Designing a minibinder for a Streptomyces ATP-binding protein

A phenylalanine stands at one end of this site on a Streptomyces ATP-binding protein. From there, a largely helical surface runs past several leucines to a cluster of arginines and aspartates. The binder lays two helices against it, joined by a short loop.

Target sequence: MTAGEARDTVRHLLDGHYAARGGPSGTEVADALLVTSELVTNANRHGGGLTAFSAHVVHGELMLQITDRSPLSPHVLEAERSTPGGFGWALASRLCRTLYVRPLPDGSGKTIVACLPL

Starting binder: MKKLKKKKKKLLKEYKKLKKNWQKIYNKFPDPAEEDKQFDNFDKKAHKIFEELYKVEKEEKKEKKR

A model of the two together, with the target as the first chain:
């Protein structure tokens, strides 16, 4: 799955969410799409490839779950300074209300869980 | 030291304006394909701002260790 495909999924979900609510009051859609793009790009470029993606609206928040093939924390991966586009975790950390890593039990990768206010 | 804090504040203000500008484009363009094209530009500019923020933060740490 590309970052663009993930953004399309989130865009459709948020369009449905805001249709009944008169639209976003701030930059919630910009924040959601930017975080989606950064986390999926991180999984594909630095996490060995995206293996699962889900997006849901729960209690007025967007919950994203991004699973990849690297058990290493995104912070550790971004410590490699030779990749200027690797600051997506820092950006996501500023925009998300909740952001954490859940290692897969078998050590084959990780799931990033991100929650953003809507 | 005050110059670096001022530069950080300026960069964060630029980011806030960049988000607001993109949100206006999103609200105006109902075509998802055109929106994605504009989003790529927004994404590049956002990353550039965060790269500069990181450089400023690194410089702040360097000055504290002197």
């Amino acid at each position: 799955m590309t970052a663009g495909e993930a953004r399309d999924t989130v865009r459709h979900l948020l369009d449905g969410h805001y249709a009944a609510r008169g639209g976003p009051s701030g930059t919630e859609v910009a924040d959601a799409l930017l975080v989606t793009s950064e986390l999926v790009t991180n999984a594909n470029r630095h996490g060995g490839g995206l293996t699962a993606f889900s997006a849901h609206v729960v209690h007025g928040e967007l919950m994203l779950q991004i699973t990849d093939r690297s058990p290493l924390s995104p912070h550790v991966l971004e410590a490699e300074r030779s990749t200027p586009g690797g600051f997506g975790w820092a950006l996501a950390s500023r925009l998300c209300r909740t952001l954490y890593v859940r290692p897969l039990p078998d050590g084959s990768g990780k799931t990033i869980v991100a929650c953003l206010p809507l | 030291m005050k110059k670096l804090k001022k530069k950080k504040k300026k960069l964060l203000k630029e980011y806030k304006k960049l988000k607001k500008n993109w949100q206006k484009i999103y609200n105006k363009f109902p075509d998802p394909a055109e929106e994605d094209k504009q989003f790529d530009n927004f994404d590049k500019k956002a990353h550039k701002i965060f790269e500069e923020l990181y450089k400023v933060e690194k410089e702040e740490k360097k000055e504290k260790k002197r």

All structures and effects here come from computer prediction, and real binding may differ. Each mutant edits the binder and is compared with the baseline, the best design up to that point.

What happens with H47L and F50V in the second helix? H47 hydrogen-bonds to the target's E38 and touches G85, while F50 rests on the target's L91 and R94. Predicted binding is improved, and both edits enter the baseline. L47 packs against E38, F87 and L91, and V50 adds A90 to the old contacts. Compact aliphatic side chains may fit this greasy patch better than rings.

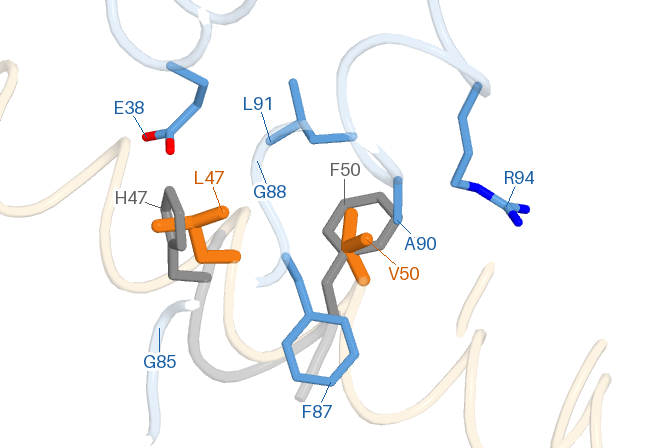
H47L and F50V near the target's E38, F87 and L91, with old side chains gray, new ones orange and target residues blue. The close-ups each come from a single predicted structure, whose polar contacts are dashed; a bond that most other predictions lack is treated as absent in the text.

How do E51P and Y54F fare? Both original residues lean on the target's F87. The pair is predicted to diminish binding sharply, leaving no reliable pose. Proline lacks the backbone NH a helix needs, making it a likelier culprit than the lost hydroxyl.

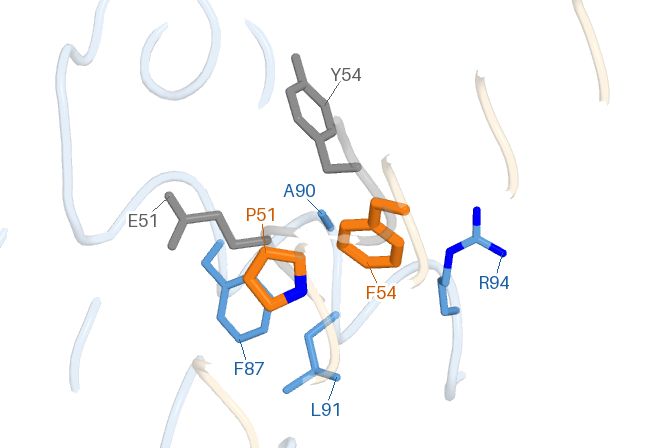
E51P and Y54F beside the target's F87, A90, L91 and R94.

What about L12V with F42Y? L12, in the first helix, just grazes the target's R94, and F42, in the second, sits on A30 and L34. Predicted binding is reduced. V12 makes no lasting contact, Y42 keeps only L34, and the binder's Q23 loses contacts with the target's T27 and V29. A hydroxyl may be awkward on this nonpolar spot, though valine also favors helices less than leucine does.

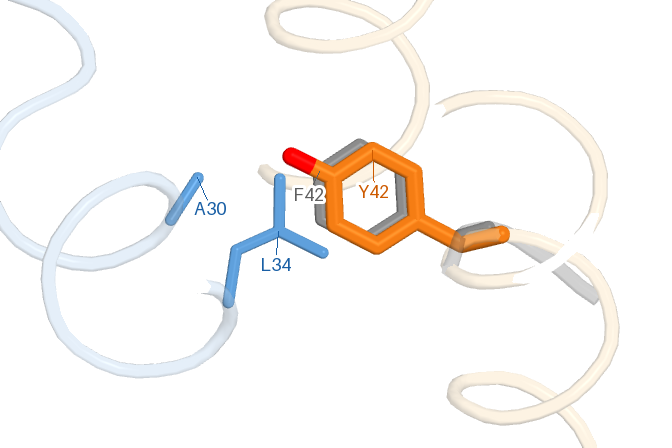
F42Y next to the target's A30 and L34.

What comes of K19F and K20H in the first helix? K19 lies along the target's T27, L34 and L95 and forms a salt bridge with D31, while K20 brushes T27. Predicted binding is greatly reduced, and the placement becomes uncertain. Phenylalanine cannot pair with D31, which may account for part of the loss.

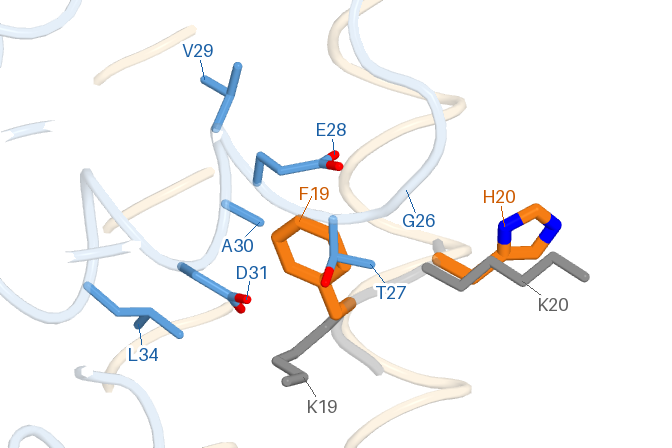
K19F and K20H, overlaid on the earlier pose, near the target's T27, D31 and L34.

What if D36N accompanies E51P? D36 forms salt bridges with the target's R7 and R11, close to the like-charged D8, and E51 touches F87. This mutant is predicted to diminish binding severely and has no dependable pose. Asparagine gives up the charge pairing, but the proline could be enough to explain the result.

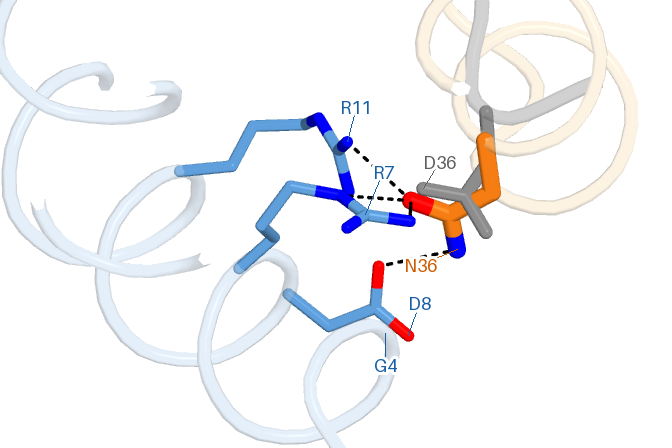
D36N among the target's R7, D8 and R11.

What does F39H do alone? F39, in the second helix, nestles among the target's R7, L33, L34 and S37. Predicted binding is reduced drastically, with no convincing pose left. A smaller, more polar ring probably cannot replace phenylalanine against the two leucines.

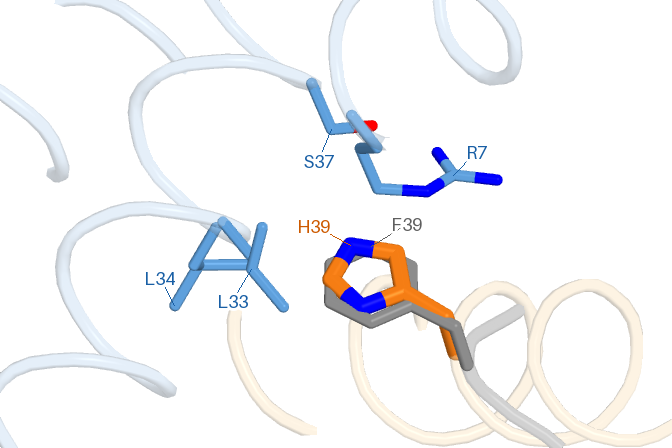
F39H with the target's R7, L33, L34 and S37.

Where do N27G and D43R lead? N27, in the loop, barely reaches the target's P24. D43 touches the target's L34 but sits near E38, another negative charge. The edits are predicted to boost binding, and both are kept. R43 still packs on L34 and now forms a salt bridge with E38, while G27 has no stable contact. Turning repulsion into attraction is the likely gain, although glycine may also ease the turn.

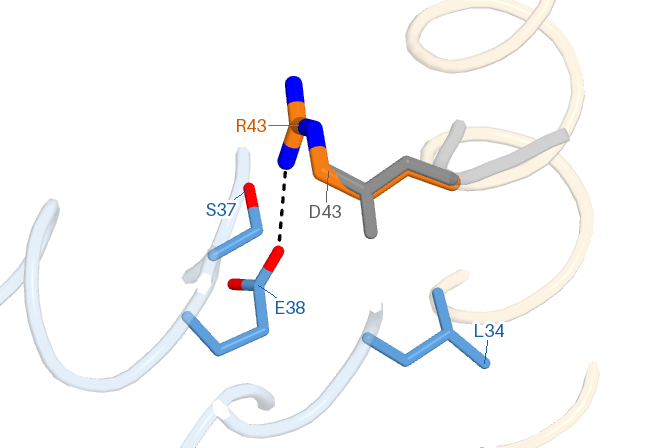
D43R beside the target's L34, S37 and E38.

How does the binder respond to Q23S and L47R? Q23, in the first helix, hydrogen-bonds to the target's backbone at G26, V29 and A30, and L47 packs against E38 and L91. Predicted binding is much reduced, and no clear pose emerges. Serine is probably too short for those hydrogen bonds, and arginine brings charge to a greasy patch. Either could be responsible.

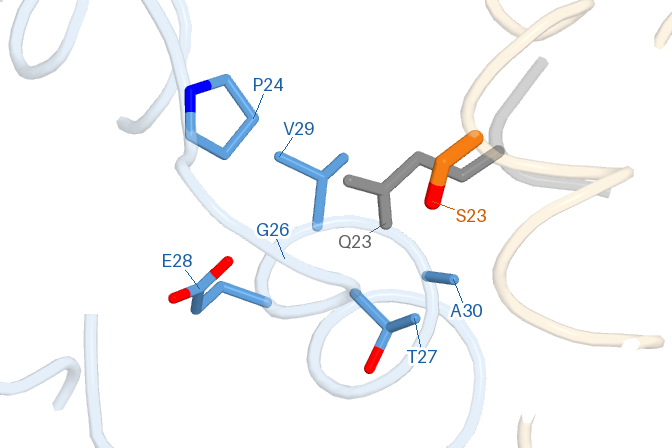
Q23S near the target's G26, T27, V29 and A30.

What follows from F39Y and E57W? F39 contacts the target's R7, L33, L34 and S37, and E57, far along the same helix, pairs with R94. Together they are predicted to diminish binding heavily, leaving the pose in doubt. As with histidine, a polar group at 39 may sit badly among leucines, but the bulky tryptophan could contribute too.

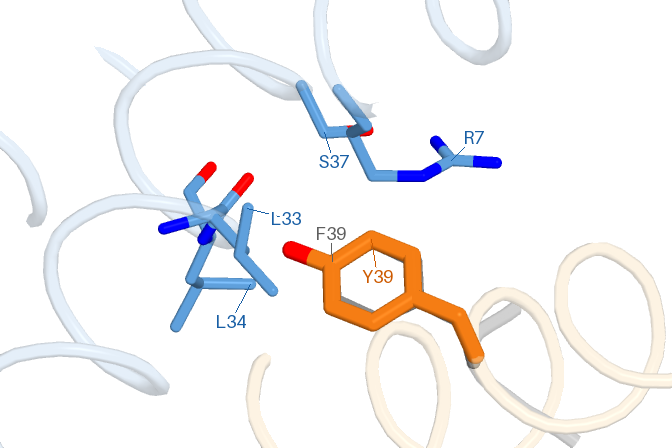
F39Y amid the target's R7, L33, L34 and S37.

And Y54D with E57A? Y54 lies against the target's F87, and E57 supplies the salt bridge to R94. Predicted binding is reduced. A57 loses contact, while D54 still touches F87 and pairs with both R81 and R94. These new salt bridges apparently do not make up for removing the ring and the glutamate.

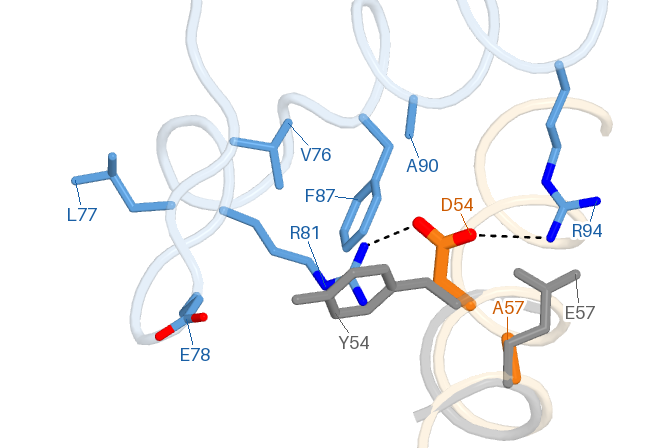
Y54D and E57A near the target's R81, F87 and R94.

What is the effect of L53D and Y54L? L53 rests on the target's R94, and Y54 on F87. Here predicted binding is strongly reduced, even though D53 forms a salt bridge with R94 and L54 packs on F87 and A90. The contacts do not explain so large a drop, though aspartate's poor fit in helices may play a part.

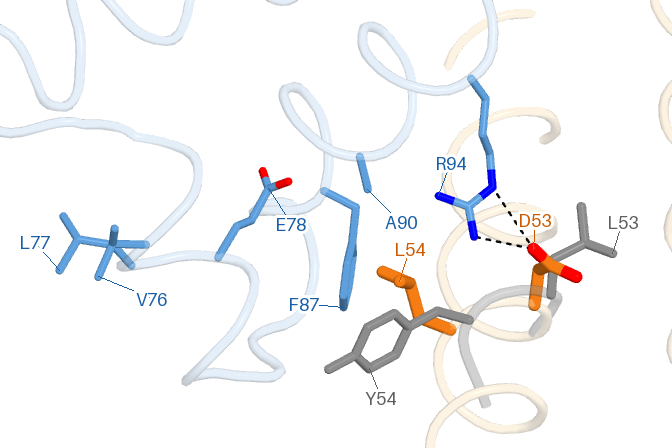
L53D and Y54L by the target's F87, A90 and R94.

What do Y15L and E35R bring? Y15, in the first helix, touches the target's L95, while E35, in the second, has no consistent partner in the baseline. Predicted binding is improved, so both carry forward. L15 makes no steady contact, and R35 pairs with the target's D8 despite the nearby positive R11. The binder's K19 also gains A30, and L47 regains F87. The new salt bridge plausibly helps, but neither edit is tested alone.

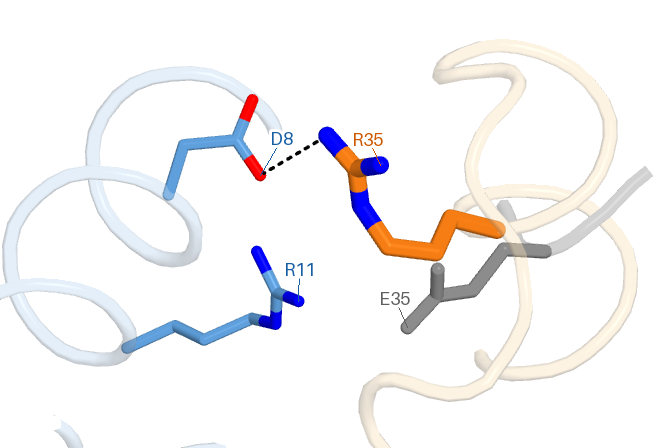
E35R with the target's D8 and R11.

How do Y26I and A46F play out? Y26, in the loop, packs on the target's R11 and V29 and hydrogen-bonds to D15. A46, in the second helix, touches the target's L34. The mutant is predicted to diminish binding greatly, and the pose shifts. I26 loses contact, F46 reaches L33, L34 and S37, and the binder's K19 and K20 give up some packing. The new ring may push the binder aside just as the loop loses its anchor.

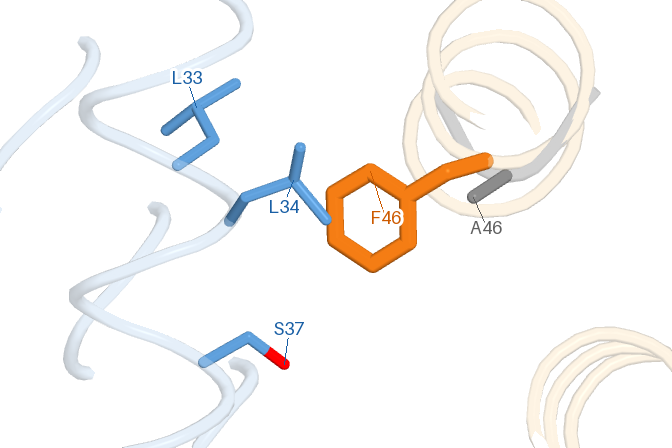
A46F near the target's L33, L34 and S37, with the old binder overlaid on the new pose.

Do G27S and E51R make a difference? G27 has no regular partner on the target, and E51 leans on F87. Predicted binding is essentially unchanged, and neither edit is kept. S27 stays clear of the target, and R51 packs on F87 as before. Position 51 seems to accept a long, helix-friendly side chain of either charge.

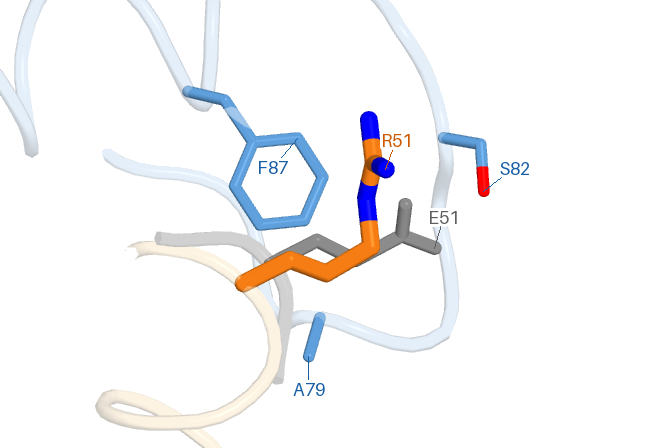
E51R beside the target's A79, S82 and F87.

What happens when A33E joins L47H? The binder's A33 makes no lasting contact, while L47 packs against the target's E38, F87 and L91. Predicted binding is reduced by a wide margin. E33 finds no partner, and H47 recovers its hydrogen bond to E38 and touches G85 and F87, but misses L91. This suggests that nonpolar packing at 47 outweighs the hydrogen bond, although A33E may share the blame.

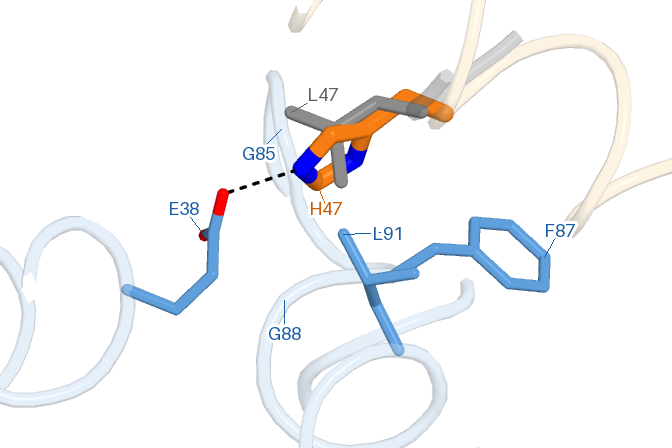
L47H among the target's E38, G85, F87 and L91.

What about L53F and Y54H? L53 contacts the target's R94, and Y54 its F87. The pair leaves predicted binding about the same, and the baseline stands. Both new rings keep those partners, and the binder's V50 gains F87 while E57 loses its salt bridge to R94. Histidine may be an adequate ring at 54, and that salt bridge looks dispensable here.

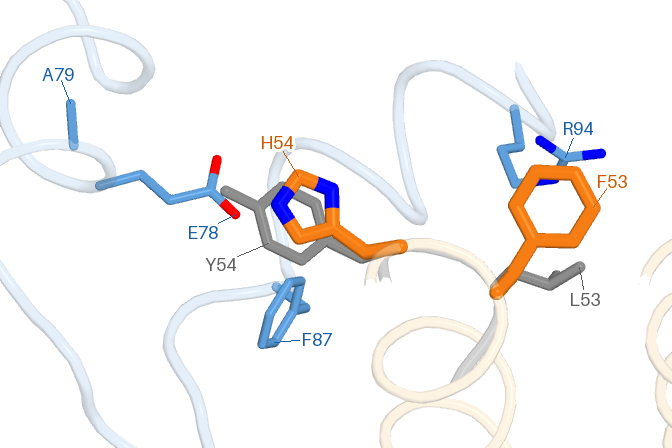
L53F and Y54H near the target's F87 and R94.

How do Y26H and D36Q turn out? Y26 touches the target's R11 and V29 and hydrogen-bonds to D15, while D36 pairs with R7. They are predicted to diminish binding steeply, with no trustworthy pose. Histidine may fall short of D15, and glutamine has no charge to offer R7. Their separate costs are unknown.

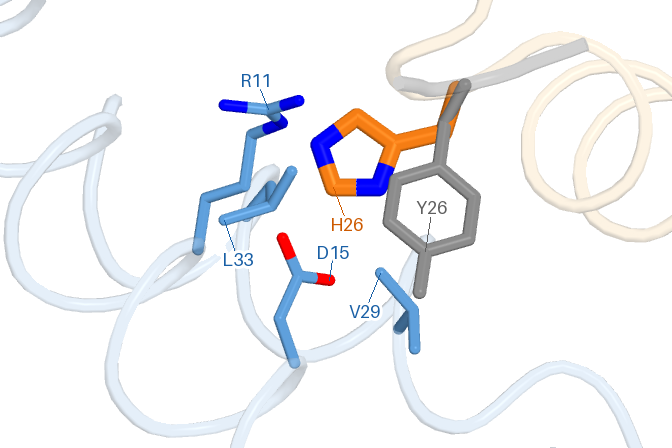
Y26H, overlaid on the earlier pose, with the target's R11, D15 and V29.

What results from Q23E and F39W? Q23 hydrogen-bonds to the target's backbone at G26, E28, V29 and A30, and F39 sits among R7, L33, L34 and S37. Predicted binding is reduced. E23 keeps those bonds except the one to G26, perhaps because it lacks glutamine's donor group. W39 retains the same neighbors, but the binder's R35 and D36 lose their salt bridges, so the larger ring may be nudging the helix.

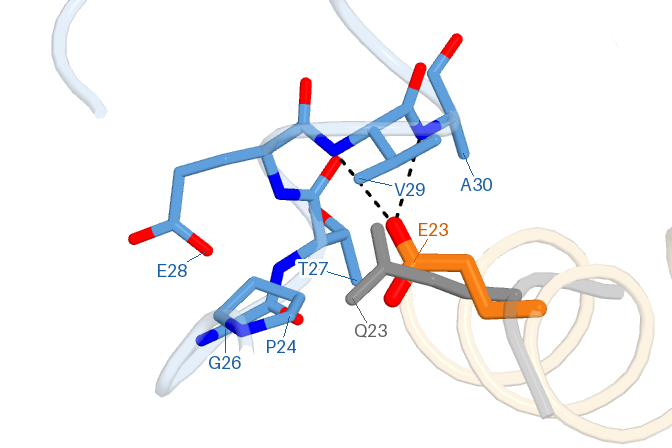
Q23E along the target's G26, E28, V29 and A30.

What does P32K do? P32, near the start of the second helix, has no stable contact with the target. The edit is predicted to boost binding and joins the baseline. K32 hydrogen-bonds to the backbone of the target's G4 and forms a salt bridge with D8. Lysine's reach and charge probably let an idle position engage this acidic spot.

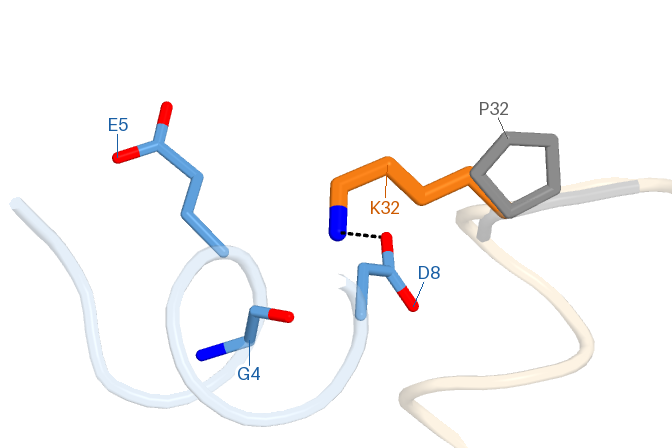
P32K next to the target's G4, E5 and D8.

The best design overall carries Y15L, N27G, P32K, E35R, D43R, H47L and F50V. Its predicted binding is greatly improved over the start, and its interface is modelled with confidence.

Final binder: MKKLKKKKKKLLKELKKLKKNWQKIYGKFPDKAERDKQFDNFRKKALKIVEELYKVEKEEKKEKKR

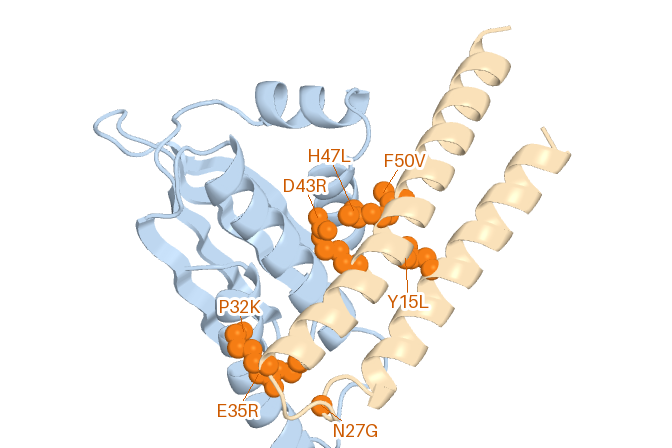
The final complex, with the target pale blue, the binder pale orange and side chains that differ from the start as orange spheres.

What, then, does this target want? The predictions favor a nonpolar core, with the binder's F39 against the target's L33 and L34, backed by W22, F42 and a small A46. Compact L47 and V50 suit the patch around the target's L91, with a ring at 54 against F87. Around that core they favor matched charges: binder K32 and R35 toward the target's D8, R43 toward E38, K19 toward D31, and D36 toward R7. The binder's Q23 and Y26 appear worth keeping for their hydrogen bonds to the target's backbone and D15.

The predictions disfavor histidine at 39 and, less certainly because the edits come in pairs, other rings at 39, polar residues at 47, bulk at 46, proline at 51 and aspartate at 53 or 54. New salt bridges look most useful where they add to the existing packing without replacing it.